The target is a bacterial peptidyl-prolyl cis-trans isomerase: MSTDNVDELQVIDHTQGEGDEAVSGKSIVVHYSGWLYDEVGTDNKGSKFDSSLDRNDPFSFVLGAGMVIKGWDQGFAGMKVGGKRTLIIPADMGYGAAGAGGVIPPNATLVFEVELLEVRG

The starting antibody Fv, numbered sequentially along each chain, is: VH: QVQLQQSGAELVRPGTSVKISCKASGYSITEAAMGWVKQRPGHGLEWIGDIFAADGNTNYNEKFKGKATLTADTSSSTAYMQLSSLTSEDSAVYFCATHGPRHNYWGQGTTLTVSS VL: DIQMTQSSSSFSVSLGDRTTITCKASEDISKLLAWFQQKPGNAPRLLISGASTLRTGVPSRFSGSGSGKDYTLSITSLQTEDVATYYCQQDLSLPFTFGGGTKLEIK

Predicted complex (target, then binder):
């Protein structure tokens, strides 16, 4: 369970894209970086746990198919190619009480910076 | 060291059910969707479906709806596939495989033989 | 469903040769195509994703190309360890689908 005030998905747009729109049922190609939420950290960022940018390896998935956390399936919806967002994801839209291995503890709130590179399909 | 360890070969009769397990070690199964793939001799590879263990969501190839049931137990880091109403067409090698960022791991395969 | 076709089921090739394997999708899959290598008794191994992105640990003699519906896996300077069956897979839309496979054999 989370002790912060993040009870729902927060979507903060930084760059509006001009290309195709990410809609449920389409495959999208993205870059992302993820941190644990820290209320007092710069931009609410605590420990970084992953980044496709650090690997130079964009990730693709079928949006809305439930193959990723709910915060992603909802948070990418409506982005246009070239867009950049911050997603602040409460635990129940993230990895919940189970967490993810040793890198995401139970009930963690997450911060993602994401970029939509392509919409396919 | 990431490893997907599947349960052993099964020899079963038509009309029965079987449950194949896929245990993940070196990572938590909540980190990525787990897919299942069927391989029959001479017929190549078919995607059966996947499960995202973090929330239990499943996707099925329509061809396998009613045949396959995917489940997961996060406490044991194990995914399962149950195959029901078995026929000779279900004789195959079945693989589990991760489907997600940073995850390209396959289990060793489980051979299922359905024989009268 | 998107059908994936590998028109050749097998090739006989000589060591050191260049070989290409083709894969055709029934519709535009926008380069969301993976190539897998499978040796007898083993699970498939991902070689290439996104049509052309070589996965870590895969020898540089493997390369992928293509767009739209038409995709190619190339192996330069064929080695004995490259004898295997090669499958393409589209990962654009559910259900994900595989080609029928192309077996490379040494003549």
């Amino acid at each position: 369970m989370s002790t912060d005030n993040v009870d729902e998905l927060q979507v903060i747009d930084h760059t509006q894209g001009e290309g195709d729109e990410a809609v449920s049922g389409k495959s999208i190609v993205v870059h992302y970086s993820g941190w644990l939420y820290d209320e007092v950290g710069t931009d609410n960022k605590g420990s970084k746990f992953d980044s496709s940018l650090d690997r130079n390896d964009p990730f693709s998935f079928v949006l809305g198919a439930g193959m990723v956390i709910k915060g992603w399936d909802q948070g990418f919806a409506g982005m246009k190619v070239g867009g950049k967002r911050t997603l602040i994801i409460p635990a129940d839209m993230g990895y919940g009480a189970a967490g993810a291995g040793g890198v995401i503890p139970p009930n963690a709130t997450l911060v993602f910076e994401v970029e939509l590179l392509e919409v396919r399909g | 060291q990431v490893q997907l360890q599947q349960s052993g070969a099964e020899l079963v009769r038509p009309g029965t059910s079987v449950k194949i397990s896929c245990k993940a070690s070196g990572y938590s199964i909540t980190e990525a969707a787990m897919g299942w793939v069927k391989q029959r001799p001479g017929h190549g590879l078919e995607w059966i479906g996947d499960i995202f263990a973090a929330d239990g969501n499943t996707n099925y190839n329509e061809k396998f709806k009613g045949k396959a049931t995917l489940t997961a137990d996060t406490s044991s880091s194990t995914a399962y596939m149950q195959l029901s109403s078995l026929t000779s067409e279900d004789s195959a090698v079945y693989f589990c495989a991760t489907h997600g960022p940073r995850h390209n791991y396959w289990g060793q395969g489980t051979t299922l033989t359905v024989s009268s | 469903d998107i059908q994936m076709t590998q028109s050749s089921s097998s090739f006989s090739v000589s060591l050191g040769d260049r070989t290409t394997i083709t894969c055709k999708a029934s519709e535009d899959i926008s380069k969301l195509l993976a190539w897998f290598q499978q040796k007898p008794g083993n699970a498939p191994r991902l070689l290439i994703s996104g049509a052309s992105t070589l996965r870590t640990g895969v020898p540089s003699r493997f390369s992928g190309s293509g767009s739209g519906k038409d995709y190619t896996l190339s192996i330069t300077s064929l080695q004995t360890e490259d004898v295997a069956t090669y499958y393409c897979q589209q990962d654009l839309s559910l259900p994900f689908t595989f080609g029928g496979g192309t077996k490379l054999e040494i003549k």

Every structure and every effect on binding described here is computed rather than measured.

The first candidate changes heavy-chain Phe52 to Tyr and is a far poorer predicted binder than its parent, the starting design. The phenylalanine, in CDR-H2, rests against target Met67, Val68 and Ile69. With tyrosine, no reliable arrangement of the complex emerges, so there are no new contacts to compare. A plausible inference is that this nonpolar patch has no place for a hydroxyl. Phe52 stays.

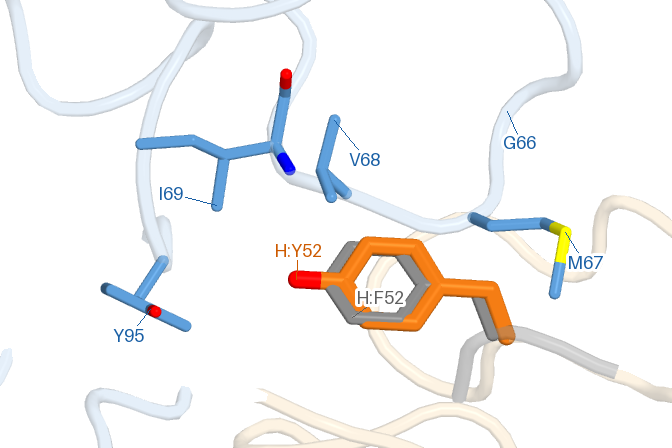
Heavy-chain Phe52 to Tyr, with the old side chain in gray, the new one in orange and target residues, including Met67, Val68 and Ile69, in blue. Only one of the repeated predictions is pictured each time, with dashes for its possible hydrogen bonds; the text counts only contacts that most of the models share.

The next candidate combines heavy-chain Asp50 to Phe with light-chain Lys31 to Asn, and it comes out ahead in the prediction. Both side chains at position 50, in CDR-H2, touch target Met67, but an aromatic ring probably suits methionine better than a carboxylate that must shed water. In CDR-L1, Lys31 only grazes target Arg120, and Asn31 has no lasting contact. Elsewhere, light-chain Leu94 gains contact with target Val62, while heavy-chain Asn57 loses its hydrogen bonds to the backbone of target Ala65 and Gly66. Neither replacement can be credited alone, and both pass into the new parent.

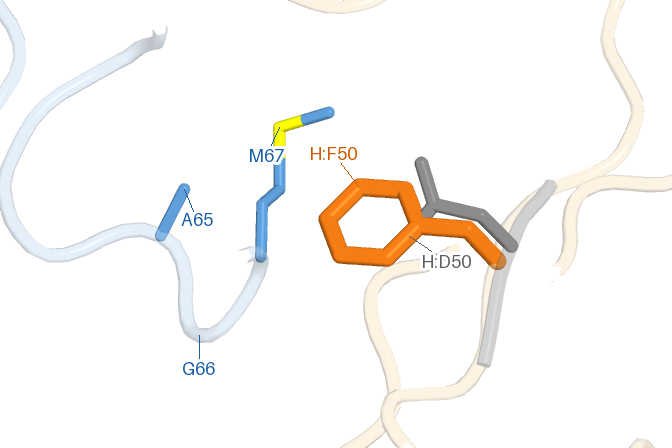
Heavy-chain Asp50 to Phe, beside target Ala65, Gly66 and Met67.

Changing heavy-chain Asn57 to Arg gives a far better predicted binder. In the parent, this CDR-H2 asparagine merely brushes target Gly66. Arginine lies along target Gly66 and Lys70, donates a hydrogen bond to the backbone of Val68 and forms a salt bridge with Asp73. Its length and charged tip appear to engage partners that asparagine cannot reach. Arg57 is carried forward.

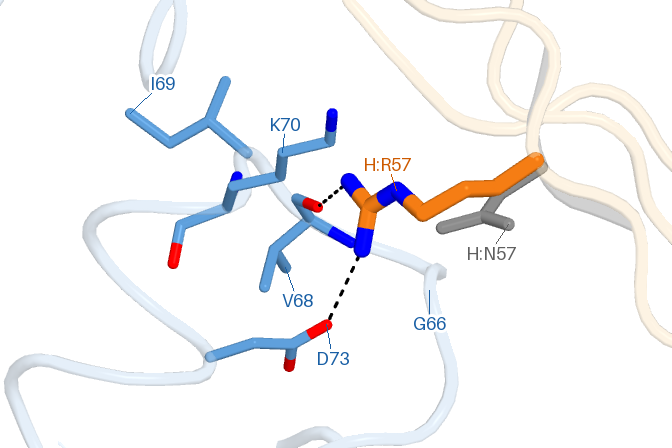
Heavy-chain Asn57 to Arg, with target Gly66, Val68, Lys70 and Asp73.

With light-chain Ser30 to Asp, the candidate comes out level with the parent in the prediction. Either residue at this CDR-L1 position contacts target Arg120 and hydrogen bonds to it through the binder's main chain. Aspartate adds a hydrogen bond to the backbone of target Gly121, which may do little more than replace one to water. Ser30 remains.

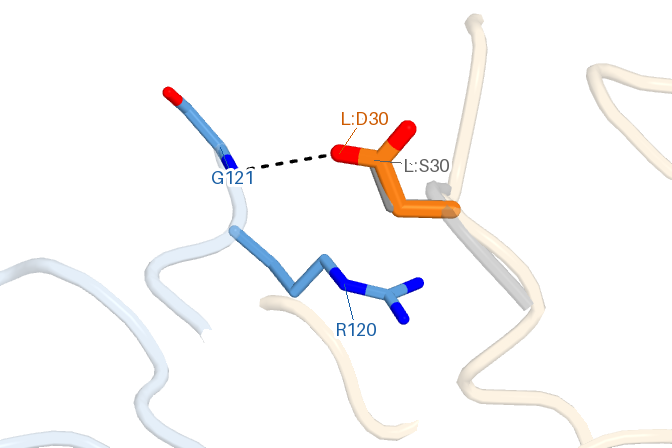
Light-chain Ser30 to Asp, near target Arg120 and Gly121.

The neighbouring replacement, light-chain Asn31 to Gln, is about equal to the parent by the score. Both amides make only glancing contact with target Arg120, so the extra methylene finds nothing new at this edge of the interface. The parent is unchanged.

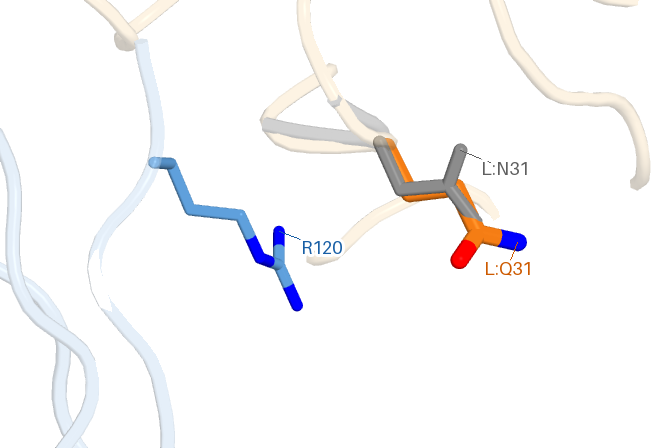
Light-chain Asn31 to Gln, shown with target Arg120.

A candidate pairing light-chain Leu94 to Phe with light-chain Phe96 to Tyr comes out far behind in the prediction. In the parent, both CDR-L3 residues lie against target Val62 and Met67. Their replacements still touch Met67, but neither holds Val62. The larger ring at 94 or the hydroxyl at 96 may disturb a close nonpolar fit, although the pair does not show which is responsible. Neither is kept.

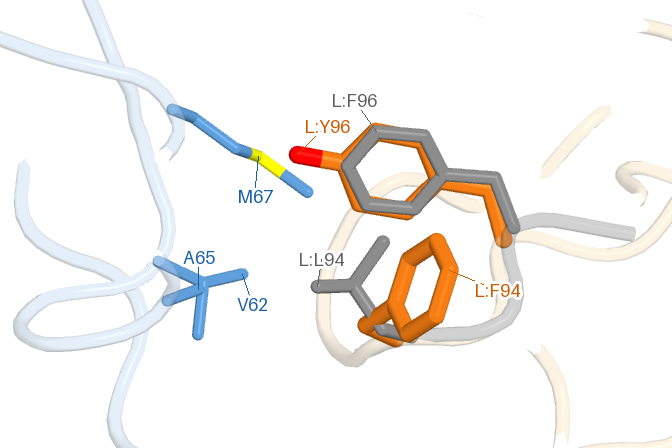
Light-chain Leu94 to Phe and Phe96 to Tyr, with target Val62, Ala65 and Met67.

Light-chain Leu94 to His, made alone, yields a comparable predicted binder. Histidine preserves the leucine's contacts with target Val62 and Met67, although light-chain Phe96 slips away from Met67. Position 94 can evidently accommodate a more polar ring without gaining from it, and leucine stays.

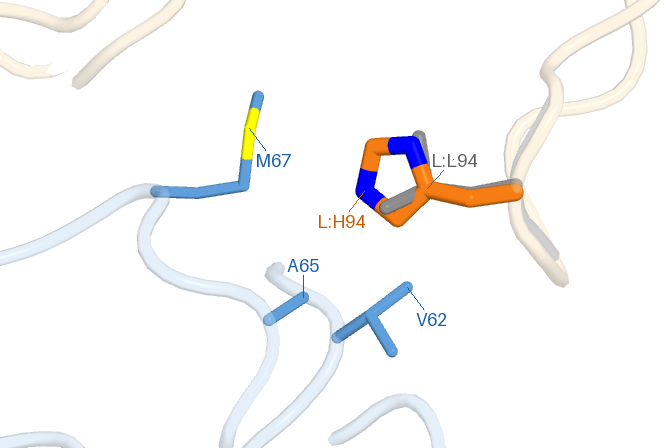
Light-chain Leu94 to His, beside target Val62, Ala65 and Met67.

Heavy-chain Ser28 to Thr together with heavy-chain Phe50 to Gly is inferior by the score. In CDR-H1, where serine scarcely reaches the target, threonine contacts target Ala100 and hydrogen bonds to the backbone of Gly101. Glycine at 50, however, removes the ring that covers target Met67, and light-chain Leu94 loses its hold on target Val62 and Met67. The lost nonpolar packing probably outweighs the new contacts, though the replacements are not tested separately. The parent stands.

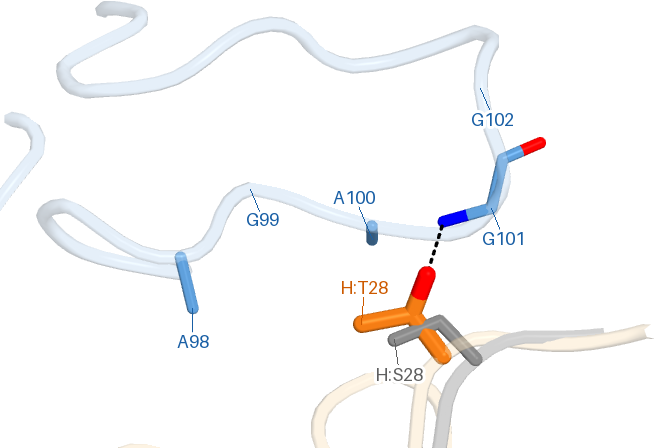
Heavy-chain Ser28 to Thr, alongside the target loop from Ala98 to Gly102.

Taking heavy-chain Arg57 to Ser produces a poorer predicted binder. Serine still touches target Gly66, but gives up the contact with Lys70, the hydrogen bond to Val68 and the salt bridge with Asp73. As with asparagine, a short polar side chain seems unable to span this site. Arg57 is retained.

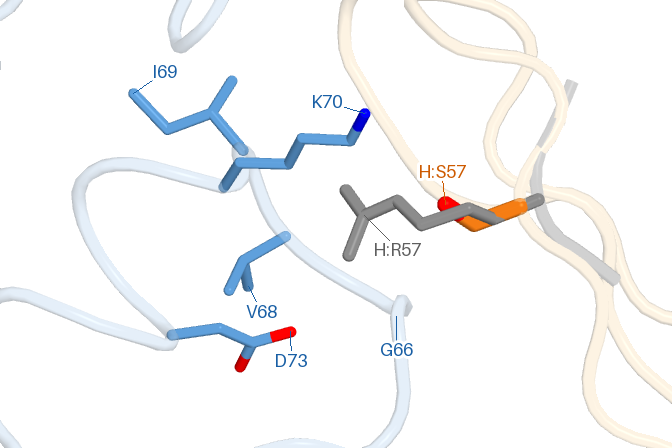
Heavy-chain Arg57 to Ser, with target Gly66, Val68, Lys70 and Asp73.

The candidate carrying light-chain Leu32 to Gly is superior by the score. The CDR-L1 leucine leans on target Arg120, which glycine hardly reaches. Light-chain Ser30 gains a hydrogen bond to the backbone of target Gly121, but light-chain Leu92 loses its main-chain hydrogen bond to target Ser27, and light-chain Leu94 leaves target Val62 and Met67. These contacts do not readily explain the improvement; perhaps removing bulk lets the loop settle more comfortably. This candidate becomes the parent.

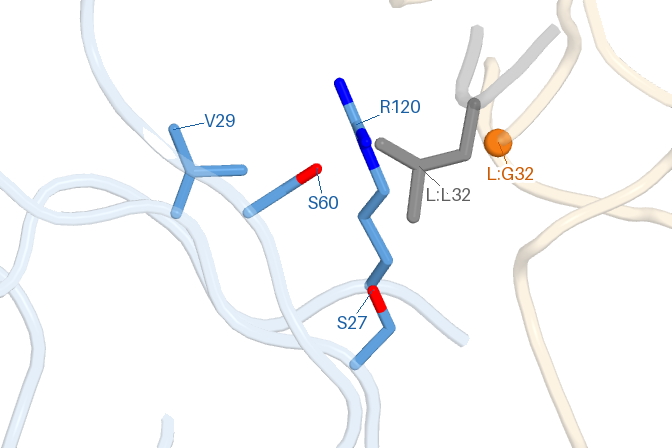
Light-chain Leu32 to Gly, among target Ser27, Val29, Ser60 and Arg120.

Light-chain Ser30 to Arg leaves the prediction essentially unchanged. Arginine keeps the main-chain hydrogen bond and packing with target Arg120, bonds to the backbone of Arg120 in place of Gly121, and adds a salt bridge with target Asp20. Since serine, aspartate and arginine all serve, the main chain may matter more here than the charge. The replacement is not adopted.

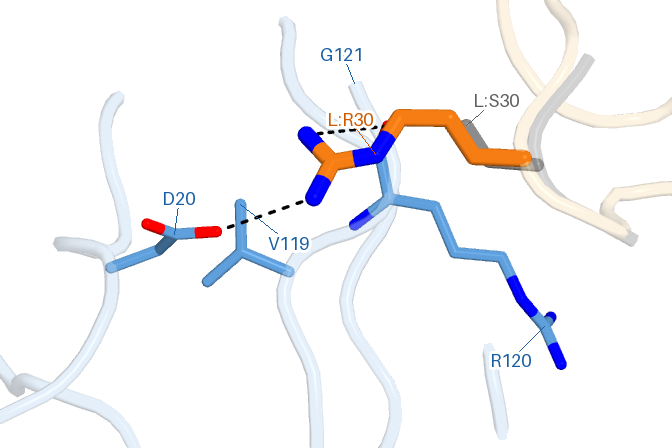
Light-chain Ser30 to Arg, with target Asp20, Arg120 and Gly121.

Combining heavy-chain Phe52 to Thr with heavy-chain Arg57 to Tyr gives a candidate that comes out behind in the prediction. Threonine trades the ring's packing against target Met67, Val68 and Ile69 for a hydrogen bond to the backbone of Gly66. Tyrosine keeps only the Gly66 contact from the arginine's network, and heavy-chain Asn59 loses its hydrogen bond to target Ala65. Either replacement could account for the decline, and both are discarded.

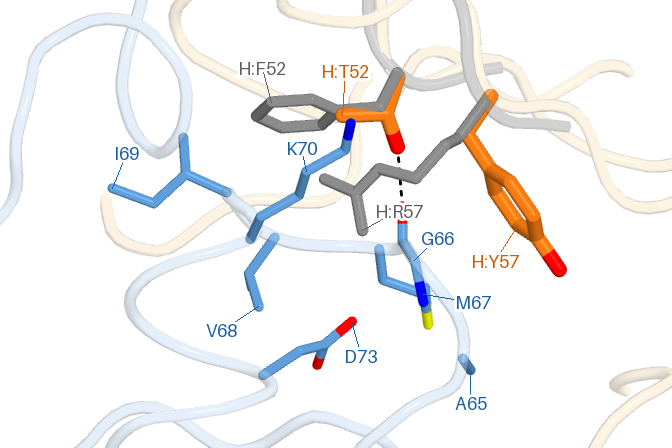
Heavy-chain Phe52 to Thr and Arg57 to Tyr, with target Ala65 through Lys70 and Asp73.

Changing light-chain Ser93 to Arg makes an equivalent predicted binder. This CDR-L3 serine only skims target Val62, and arginine finds no stable partner on the target. The added charge probably stays in solvent. The parent keeps serine.

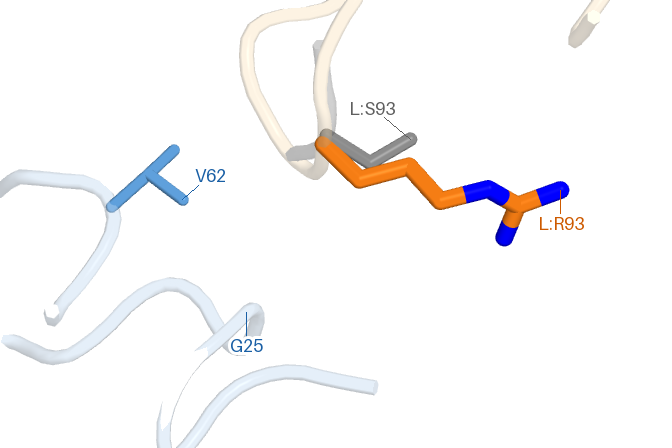
Light-chain Ser93 to Arg, near target Gly25 and Val62.

Heavy-chain Arg102 to His is on a par with the parent by the score. The CDR-H3 arginine forms a salt bridge with target Asp50, but also lies against the like-charged target Arg55. Histidine hydrogen bonds to both and stays in contact with Arg55. Losing an attraction and relieving a repulsion may roughly cancel. Arg102 remains.

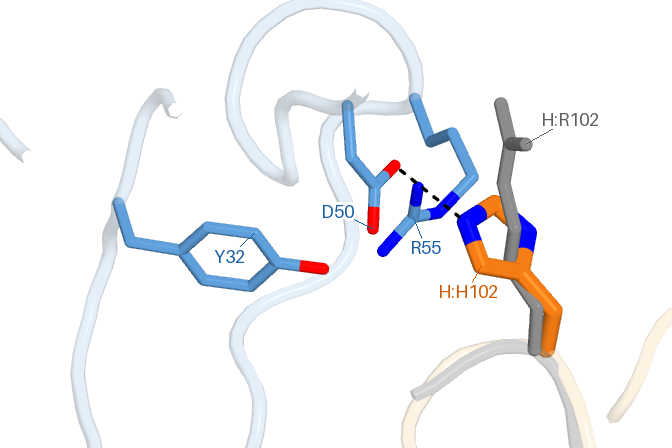
Heavy-chain Arg102 to His, with target Tyr32, Asp50 and Arg55.

A candidate with heavy-chain Ala54 to Val and light-chain Leu94 to Tyr comes out about even in the prediction. Valine, in CDR-H2, touches target Tyr95 just as alanine does. Tyrosine reaches target Met67, whereas the leucine in this parent only grazes target Ala65. The added bulk brings no net benefit, and neither replacement is carried forward.

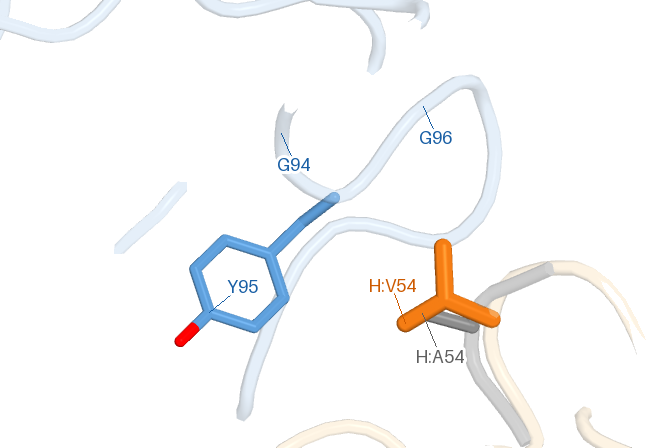
Heavy-chain Ala54 to Val, beside target Gly94, Tyr95 and Gly96.

The charge reversal heavy-chain Arg102 to Glu is neither a better nor a poorer predicted binder. Glutamate gives up the salt bridge with target Asp50 and forms one with target Arg55. Because the target presents opposite charges side by side, either sign can apparently find a partner, with no clear advantage. The parent is retained.

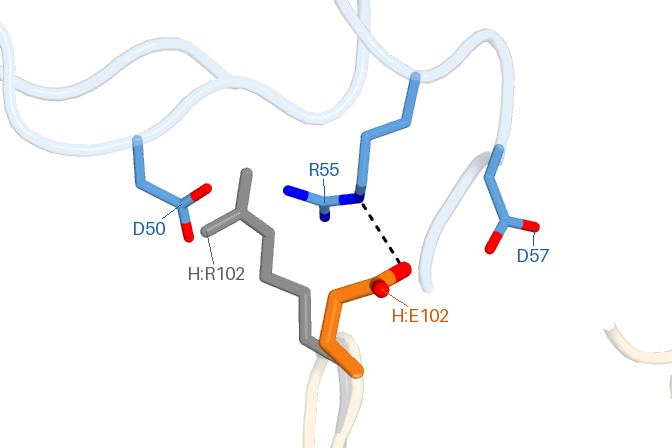
Heavy-chain Arg102 to Glu, with target Asp50, Arg55 and Asp57.

The best design overall carries heavy-chain Asp50 to Phe and Asn57 to Arg, with light-chain Lys31 to Asn and Leu32 to Gly. It is a far better predicted binder than the starting design, and its interface is modelled with confidence.

Its sequence is: VH: QVQLQQSGAELVRPGTSVKISCKASGYSITEAAMGWVKQRPGHGLEWIGFIFAADGRTNYNEKFKGKATLTADTSSSTAYMQLSSLTSEDSAVYFCATHGPRHNYWGQGTTLTVSS VL: DIQMTQSSSSFSVSLGDRTTITCKASEDISNGLAWFQQKPGNAPRLLISGASTLRTGVPSRFSGSGSGKDYTLSITSLQTEDVATYYCQQDLSLPFTFGGGTKLEIK

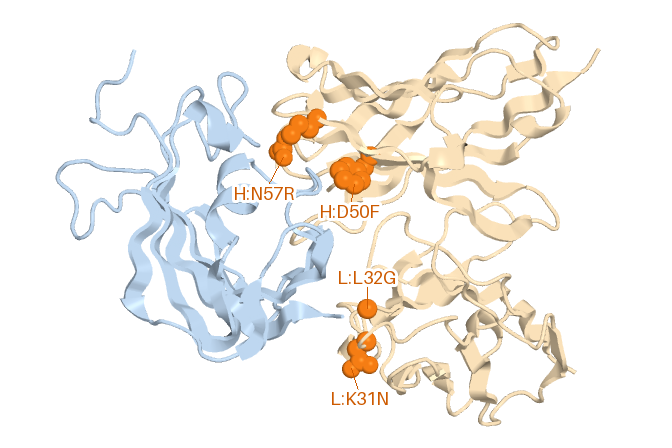
The whole final complex, with the target in pale blue, the binder in pale orange and the side chains that differ from the start as orange spheres.

The predictions favor a binder that surrounds target Met67 and its neighbours with nonpolar surface. Heavy-chain Phe50 and Phe52 and light-chain Phe96 supply aromatic rings, supported by heavy-chain Ala33 and His99. Beside this cluster, heavy-chain position 57 does best with arginine, long enough to reach the backbone of target Val68 and charged to pair with Asp73. Glycine is preferred to leucine at light-chain position 32, for reasons the contacts leave open.

The predictions disfavor a hydroxyl on heavy-chain Phe52 and a short side chain at heavy-chain position 57. Paired replacements also argue, less directly, against removing the ring at heavy-chain position 50 or 52, or enlarging light-chain positions 94 and 96 together. Light-chain positions 30, 31 and 93, light-chain position 94 while Phe96 is kept, and heavy-chain position 102 tolerate the alternatives tried, but new hydrogen bonds or salt bridges among them bring no predicted gain. What the predictions reward most is close aromatic packing around target Met67, with an arginine securing the adjacent backbone and carboxylate.